# Nanobody swaps at the Imm6 interface

The target is the immunity protein Imm6 from Clostridium.

Target sequence: MIIKLDGICENGKAAVALIMSEITLNSIEQHNTEYKFCRDAIDMCWEWLEGGNVNKYEICSLIANDNKCLADITSNTEDDKLGNKYGTIMISVSYVAWQAYNKENNYHYPQYLEIIDDEYLVELIKDLIEIDKFITEEI

Starting nanobody, numbered sequentially along the chain: QVQLVESGGGLVQAGGSLRLSCAASGFTVSRGHMYWYRQAPGKEREWVAAIYGRKGSTEYADSVKGRFTISRDNAKNTVYLQMNSLKPEDTAVYYCYVFYRRKYWGQGTQVTVSA

Backbone model:
């Protein structure tokens, strides 16, 4: 599978990450306890991308903080298939946070963003396509 | 396929020390965030320590700060948890964890701290 990000502006790459999070969220049943948190997290990232009143620190708090965050939701979800979906959303939100730092020319990332780059986004796209293809092809 | 294998658990007296190891295969430990969790009988699994990414910065739960040290050896692809000044409340099964595209947990290693 060939996935190319060449020629896509940085805002466009952030939009790709958010589209992937939307696809992932759509595969999660709305009665799941963490659905609302994920919905709100993705909505906040769209607001940032669209120039709204959301800053990079608010995006980061969705990923990691002392209260409720995607990192804890991912690790604490016992159903690994569901947990992996939350983890995909976490990485998509992390990519948006990383782009928010880059847009301000701020390269002093929080430690949990250190592994985020365009290659990780490409890997995430590949994983999502494989999951969606598997589901839709009724293997 | 990513696999995490813990070792080094055992029985130790209060005030003693143990070093846990988490050997990783199918994944380079410096490419992810590696975590130690623990689960005491009848309790929820709780986070203990983290070592982050390429720089290897670390973070600890308040209950273990100053007593536990997370580290890694990239050549052995192994993460360590050095546990000093152990207390009976540290008794638990200790798990190594990473999310890198998917969740991976080790099998766990038992640590028992006797009075």
């Amino acid at each position: 599978m060939i996935i190319k990000l060449d020629g896509i502006c940085e805002n466009g790459k952030a939009a790709v990450a958010l589209i992937m999070s939307e696809i992932t969220l759509n595969s999660i049943e709305q009665h799941n306890t963490e659905y609302k948190f994920c919905r709100d997290a993705i909505d906040m990232c769209w607001e940032w991308l669209e120039g709204g009143n959301v800053n990079k620190y608010e995006i980061c708090s969705l990923i990691a903080n002392d209260n409720k965050c995607l990192a804890d939701i991912t690790s604490n979800t016992e159903d690994d298939k569901l947990g992996n979906k939350y983890g995909t959303i976490m990485i998509s939100v992390s990519y948006v946070a990383w782009q928010a730092y880059n847009k301000e020319n701020n390269y002093h990332y929080p430690q949990y963003l250190e592994i985020i780059d365009d290659e990780y986004l490409v890997e995430l796209i590949k994983d999502l396509i494989e999951i969606d293809k598997f589901i839709t092809e009724e293997i | 396929q990513v696999q995490l294998v813990e070792s080094g658990g055992g029985l130790v007296q209060a005030g003693g020390s143990l070093r846990l190891s988490c050997a990783a295969s199918g994944f380079t430990v410096s490419r992810g965030h590696m975590y130690w969790y623990r689960q005491a009988p009848g309790k929820e699994r709780e986070w203990v320590a983290a070592i982050y990414g390429r720089k290897g910065s670390t973070e600890y739960a308040d209950s273990v700060k100053g007593r536990f040290t997370i580290s890694r050896d990239n050549a052995k692809n192994t993460v360590y948890l050095q546990m000093n000044s152990l207390k009976p409340e540290d008794t638990a099964v200790y798990y190594c964890y990473v999310f890198y595209r998917r969740k991976y947990w080790g099998q766990g290693t038992q640590v028992t701290v006797s009075a």

All structures here are predictions, and the binding outcomes are computed from them rather than measured.

## CDR3 and the neighboring loops

Looking at F99I/K103A, the predicted binding verdict is strongly unfavorable. In the starting binder, CDR3's Phe99 rests against target Thr74, Gly87, Met90 and Ile91. Binder Lys103 forms a salt bridge with target Asp80 and hydrogen bonds to the target backbone at Thr74, Ser75 and Thr77. With both ring and charge removed, the candidate cannot be placed reliably, and the starting design remains the current lead.

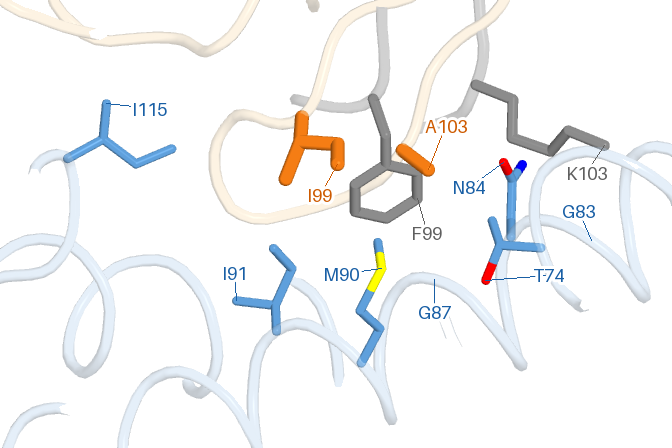
F99I/K103A near target Thr74, Gly83, Gly87 and Met90, with old side chains gray, new ones orange and target residues blue. The close-ups each come from a single predicted structure, whose polar contacts are dashed; the description keeps to bonds found in a majority of the models.

Following G32V/S57A, the binder is predicted to hold the target more tightly. CDR1 position 32 only grazes target Ile115 before and after, while CDR2 position 57 keeps a faint contact with target Gln111. Framework Tyr37 gains packing against target Ser75, but binder Arg54 loses a hydrogen bond and a salt bridge. These contacts do not clearly explain the gain. Both swaps carry forward.

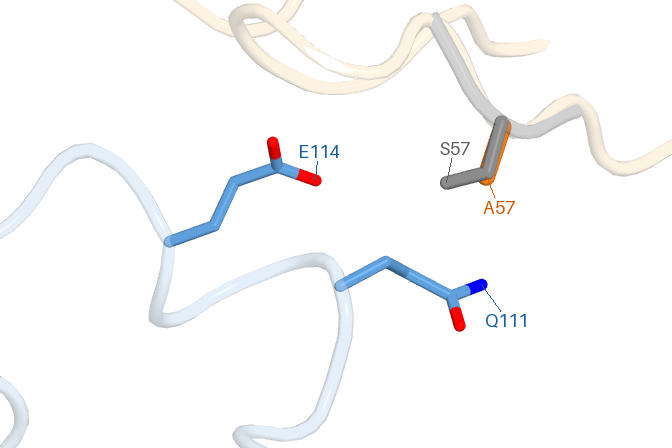
S57A beside target Gln111 and Glu114.

Applied to the current lead, F99K/R101K heavily disfavors predicted binding, leaving no trustworthy arrangement of the complex. Lysine preserves the charge that binder Arg101 offers to target Glu123, but at position 99 it brings a charge to a largely nonpolar patch. The latter seems the likelier problem, although the swaps are not separated.

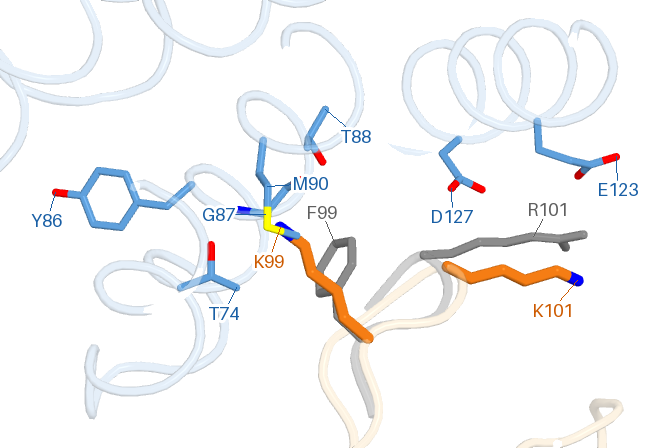
F99K/R101K laid onto the earlier design's pose, near target Gly87, Met90, Glu123 and Asp127.

R31K/Y97G appears to impair modelled binding severely. CDR1's Arg31 only skims the target, whereas CDR3's Tyr97 lies against target Ser75. Glycine removes that ring and may loosen the base of the loop, but the candidate's placement is too uncertain to confirm this.

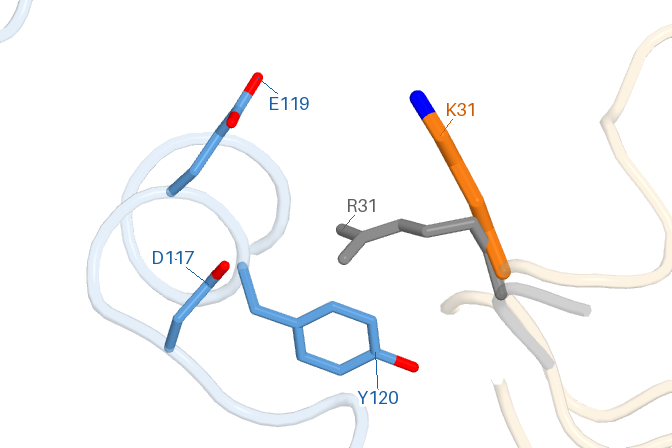
R31K near target Asp117, Glu119 and Tyr120.

## CDR2 and the far end of CDR3

The predicted grip of the Y52F/K103R candidate tightens. In CDR2, Phe52 keeps the tyrosine's packing against target Gln111 and adds target Tyr112. Binder Arg103 retains the salt bridge to target Asp80 and bonds to the target backbone at Thr74, Thr77 and now Asp79 in place of Ser75. Its broad guanidinium group plausibly suits this cluster of carbonyls. Binder Glu59 also gains a hydrogen bond to target Gln111, and binder Arg102 a salt bridge to target Asp80. The swaps share the credit, and both enter the current lead.

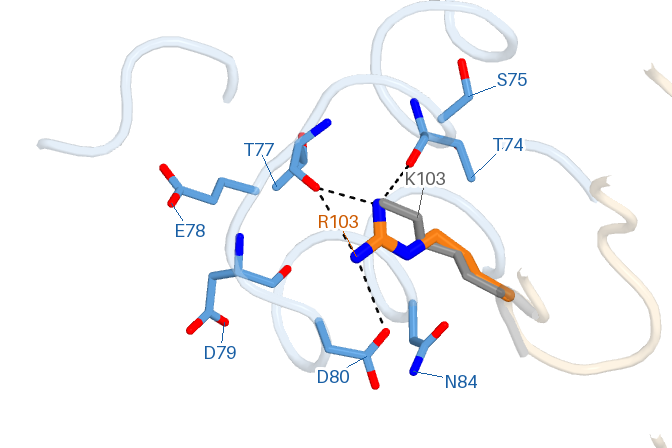
K103R among target Thr74, Ser75, Thr77, Asp79 and Asp80.

As long as G53P is included, the binder is expected to fall far short of the current lead. Proline packs against target Ile115, which CDR2's Gly53 hardly reaches. However, binder Arg54 and Lys55 lose their backbone hydrogen bonds to target Glu114, and binder His33 shifts its bond from the backbone of target Tyr112 to that of Gln111. The rigid proline probably distorts the loop, costing more than the new contacts return.

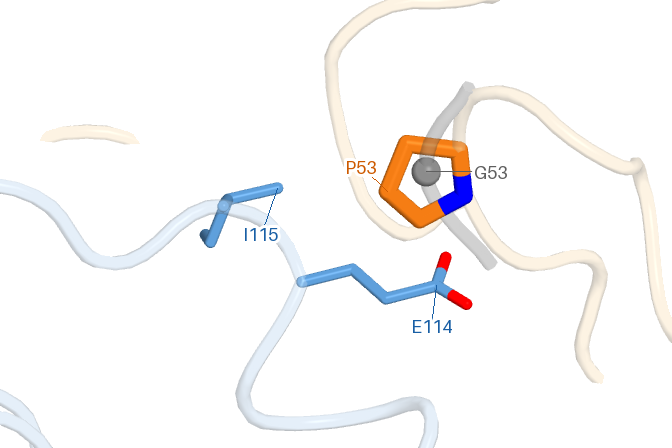
G53P beside target Glu114 and Ile115.

For R103P, the computed verdict is strongly unfavorable, and no dependable binding geometry emerges. Proline cannot replace binder Arg103's salt bridge or side-chain hydrogen bonds. It also lacks a backbone NH, which may disrupt this position's main-chain bond to target Asn84.

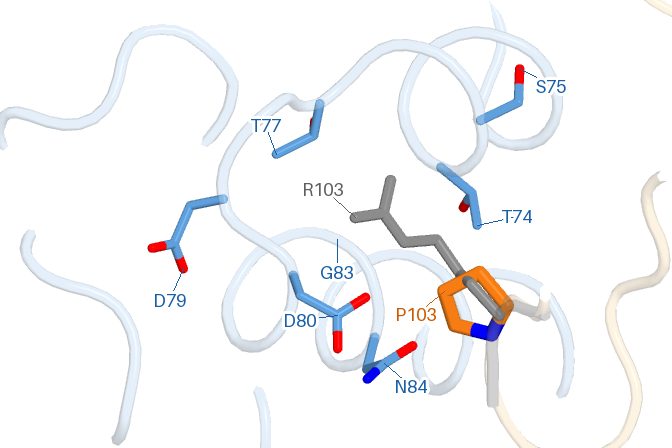
R103P laid onto the earlier design's pose, near target Thr74, Asp80 and Asn84.

Following F99N/R102K, the binder is predicted to bind far less tightly, with no reliable placement. Asparagine puts a small polar group where binder Phe99 meets target Met90 and Ile91. Lysine keeps binder Arg102's charge, though perhaps not its fit against target Asp80 and Asn84. Either swap could contribute.

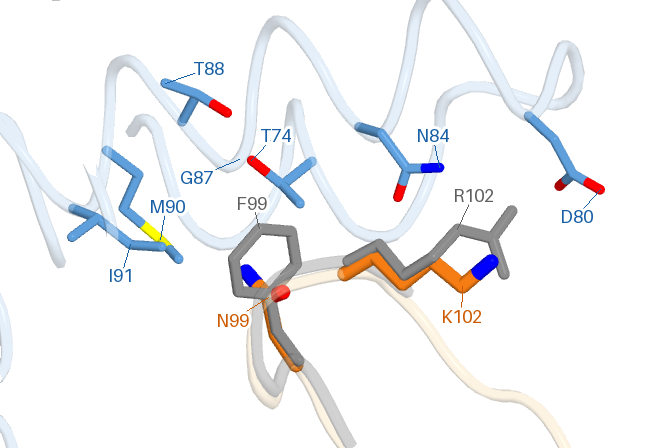
F99N/R102K near target Asp80, Asn84, Met90 and Ile91.

Applied to the current lead, R103N strongly disfavors modelled binding. Binder Asn103 still bonds to target Thr74 and Asn84, but loses the salt bridge to target Asp80 and the bonds to the target backbone at Thr77 and Asp79. Binder Arg102's salt bridge and Lys55's backbone bond also disappear. A short, neutral side chain apparently cannot span this site.

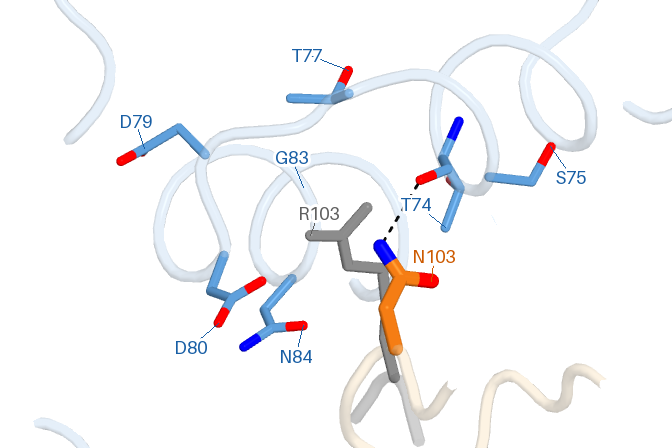
R103N among target Thr74, Thr77, Asp79, Asp80 and Asn84.

G53A/F99G appears to weaken predicted binding greatly, and the candidate has no credible docked position. Glycine strips away the ring that binder Phe99 lays on the target's helices, while alanine may strain CDR2 at position 53. Their separate costs are unknown.

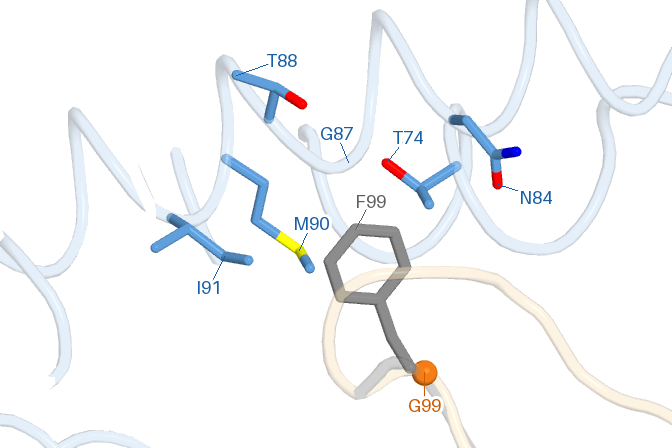
F99G facing target Thr74, Gly87, Met90 and Ile91.

## The CDR1 rim and binder positions 52 and 102

The modelled grip of the R31W candidate loosens. Binder Arg31 lightly brushes target Ile115 and Tyr120, and tryptophan brushes only the former. The large ring finds no real packing, though such faint contacts say little about the cause of the loss.

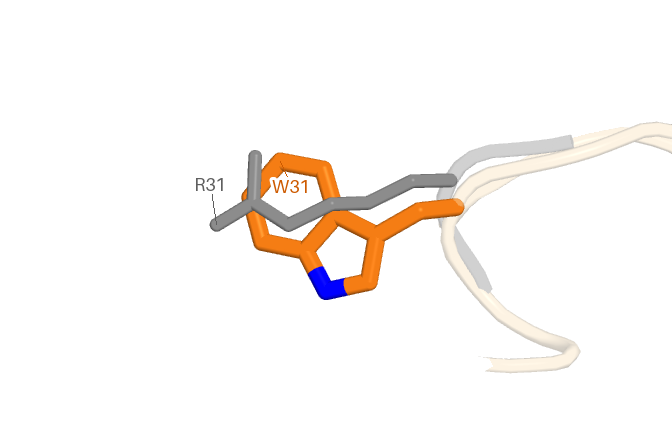
R31W, with no target residue close enough to be drawn.

With R102G included, the binder is expected to underperform the current lead. Binder Arg102's salt bridge to target Asp80 goes, and its packing against target Asn84 dwindles to a light touch. Neighboring binder Arg103 also loses its bond to the backbone of target Asp79, suggesting that position 102 helps steady this stretch of CDR3.

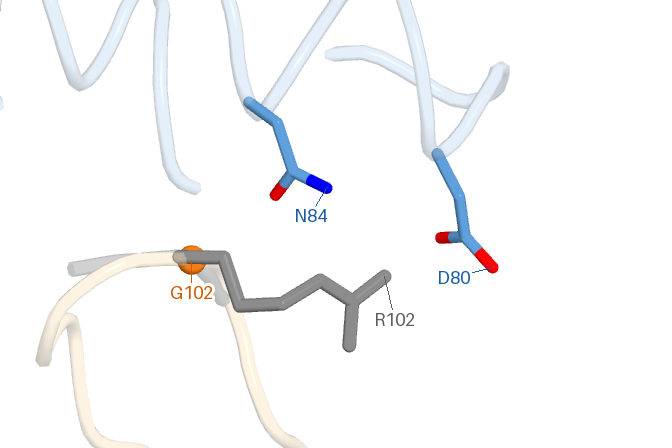
R102G beside target Asp80 and Asn84.

Looking at F52Y/R102D, the predicted verdict is strongly unfavorable. Binder Tyr52 keeps the packing against target Gln111 and Tyr112, although binder Glu59 loses its hydrogen bond there. Binder Asp102 gains a bond to target Asn84 but gives up the salt bridge, and binder Arg103 again releases target Asp79. Repulsion from target Asp80 is a plausible cause, but this pair does not isolate it.

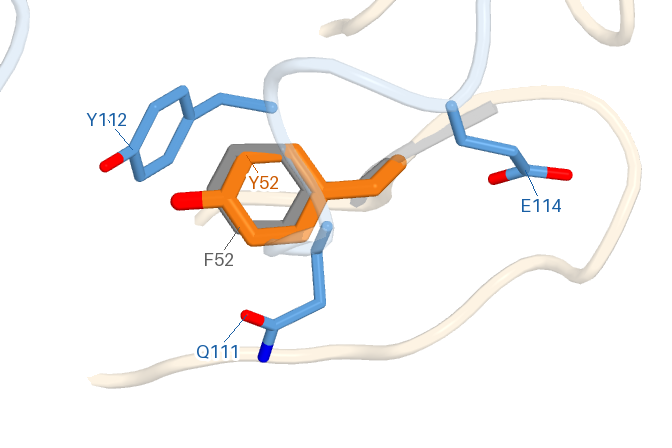
F52Y near target Gln111, Tyr112 and Glu114.

Following R31Y, the binder is predicted to hold on less tightly. Tyrosine makes the same marginal contacts as arginine, with target Ile115 and Tyr120, so these leave the result unexplained. Since both aromatic swaps lose ground, this rim position may prefer a flexible, positively charged side chain.

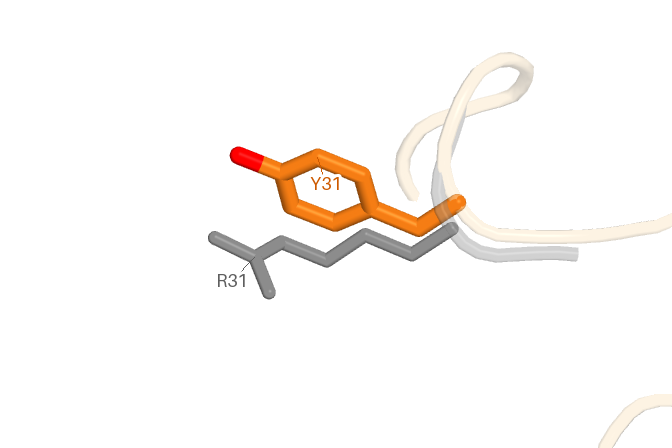
R31Y, with no target residue within drawing distance.

## Binder positions 33, 57 and 99

Applied to the current lead, A57S/F99S sharply disfavors computed binding, and the complex cannot be modelled with confidence. Binder Ala57, by now resting against target Gln111, reverts to serine, while binder Phe99 gives way to a small polar side chain. Lost nonpolar packing would fit the earlier swaps at 99, though the reversion may also matter.

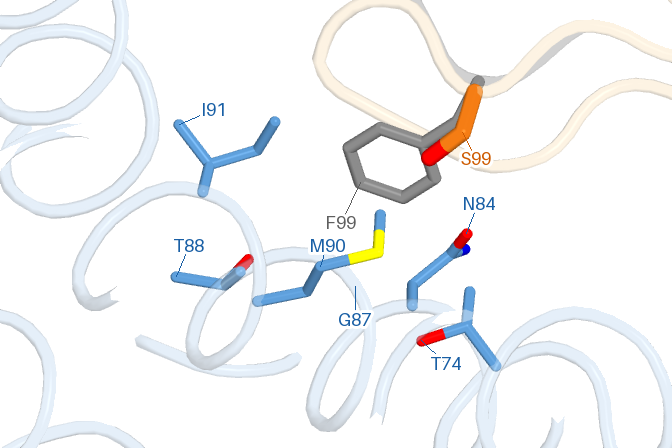
F99S facing target Thr74, Gly87, Met90 and Ile91.

H33N appears to improve predicted binding. In CDR1, Asn33 preserves histidine's hydrogen bond to the backbone of target Tyr112 and its packing against target Ile115. It no longer packs against that tyrosine, and binder Glu59 loses its bond to target Gln111. The smaller amide may fit more comfortably, but the contacts alone do not explain the gain. The swap joins the current lead.

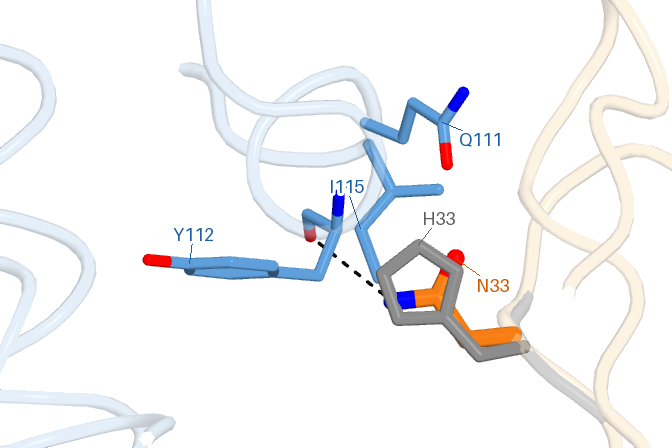
H33N beside target Gln111, Tyr112 and Ile115.

The predicted grip of the F99N candidate loosens. Binder Asn99 keeps packing against target Met90 but loses target Thr74, Gly87 and Ile91. Made alone, this swap supports the inference that the patch prefers a large nonpolar ring. The loss is milder than with F99N/R102K, but the binder now also carries H33N, so the difference cannot be assigned to R102K. The current lead keeps Phe99.

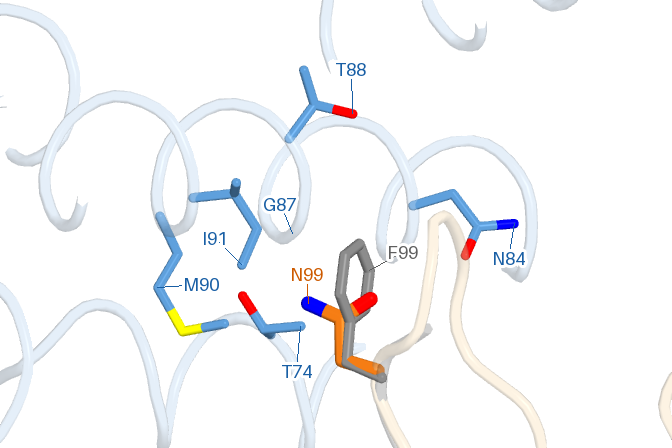
F99N near target Thr74, Gly87, Met90 and Ile91.

## The whole interface

The best design carries G32V/H33N/Y52F/S57A/K103R. It is predicted to bind far better than the starting nanobody, and its interface is modelled with confidence.

Final sequence: QVQLVESGGGLVQAGGSLRLSCAASGFTVSRVNMYWYRQAPGKEREWVAAIFGRKGATEYADSVKGRFTISRDNAKNTVYLQMNSLKPEDTAVYYCYVFYRRRYWGQGTQVTVSA

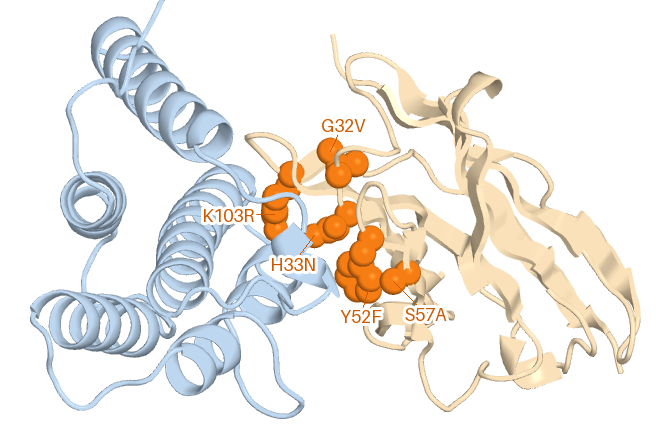
The final complex, with the target pale blue, the binder pale orange and side chains that differ from the start as orange spheres.

Against Imm6, the predictions favor a CDR3 that combines nonpolar packing with positive charge. Binder Phe99 covers target Thr74, Gly87, Met90 and Ile91. Position 103 suits a long, cationic hydrogen-bond donor that reaches target Asp80 and the nearby backbone. Binder Arg101 pairs with target Glu123, binder Arg102 lies against target Asn84, and the binder's aromatic Tyr37, Tyr97 and Trp105 meet target Ser75.

Along the target stretch from Gln111 to Ile115, the predictions favor a compact hydrogen-bonding residue at binder position 33 and glycine at 53, which seems to let the CDR2 backbone bond to target Glu114. Binder Val32, Phe52 and Ala57 belong to the favored design, but none is tested alone.

The swaps to avoid on their own evidence are proline at binder position 53 or 103, asparagine at 99 or 103, glycine at 102, and tryptophan or tyrosine at 31. Paired swaps also caution against other replacements of Phe99, glycine at 97 and a negative charge at 102.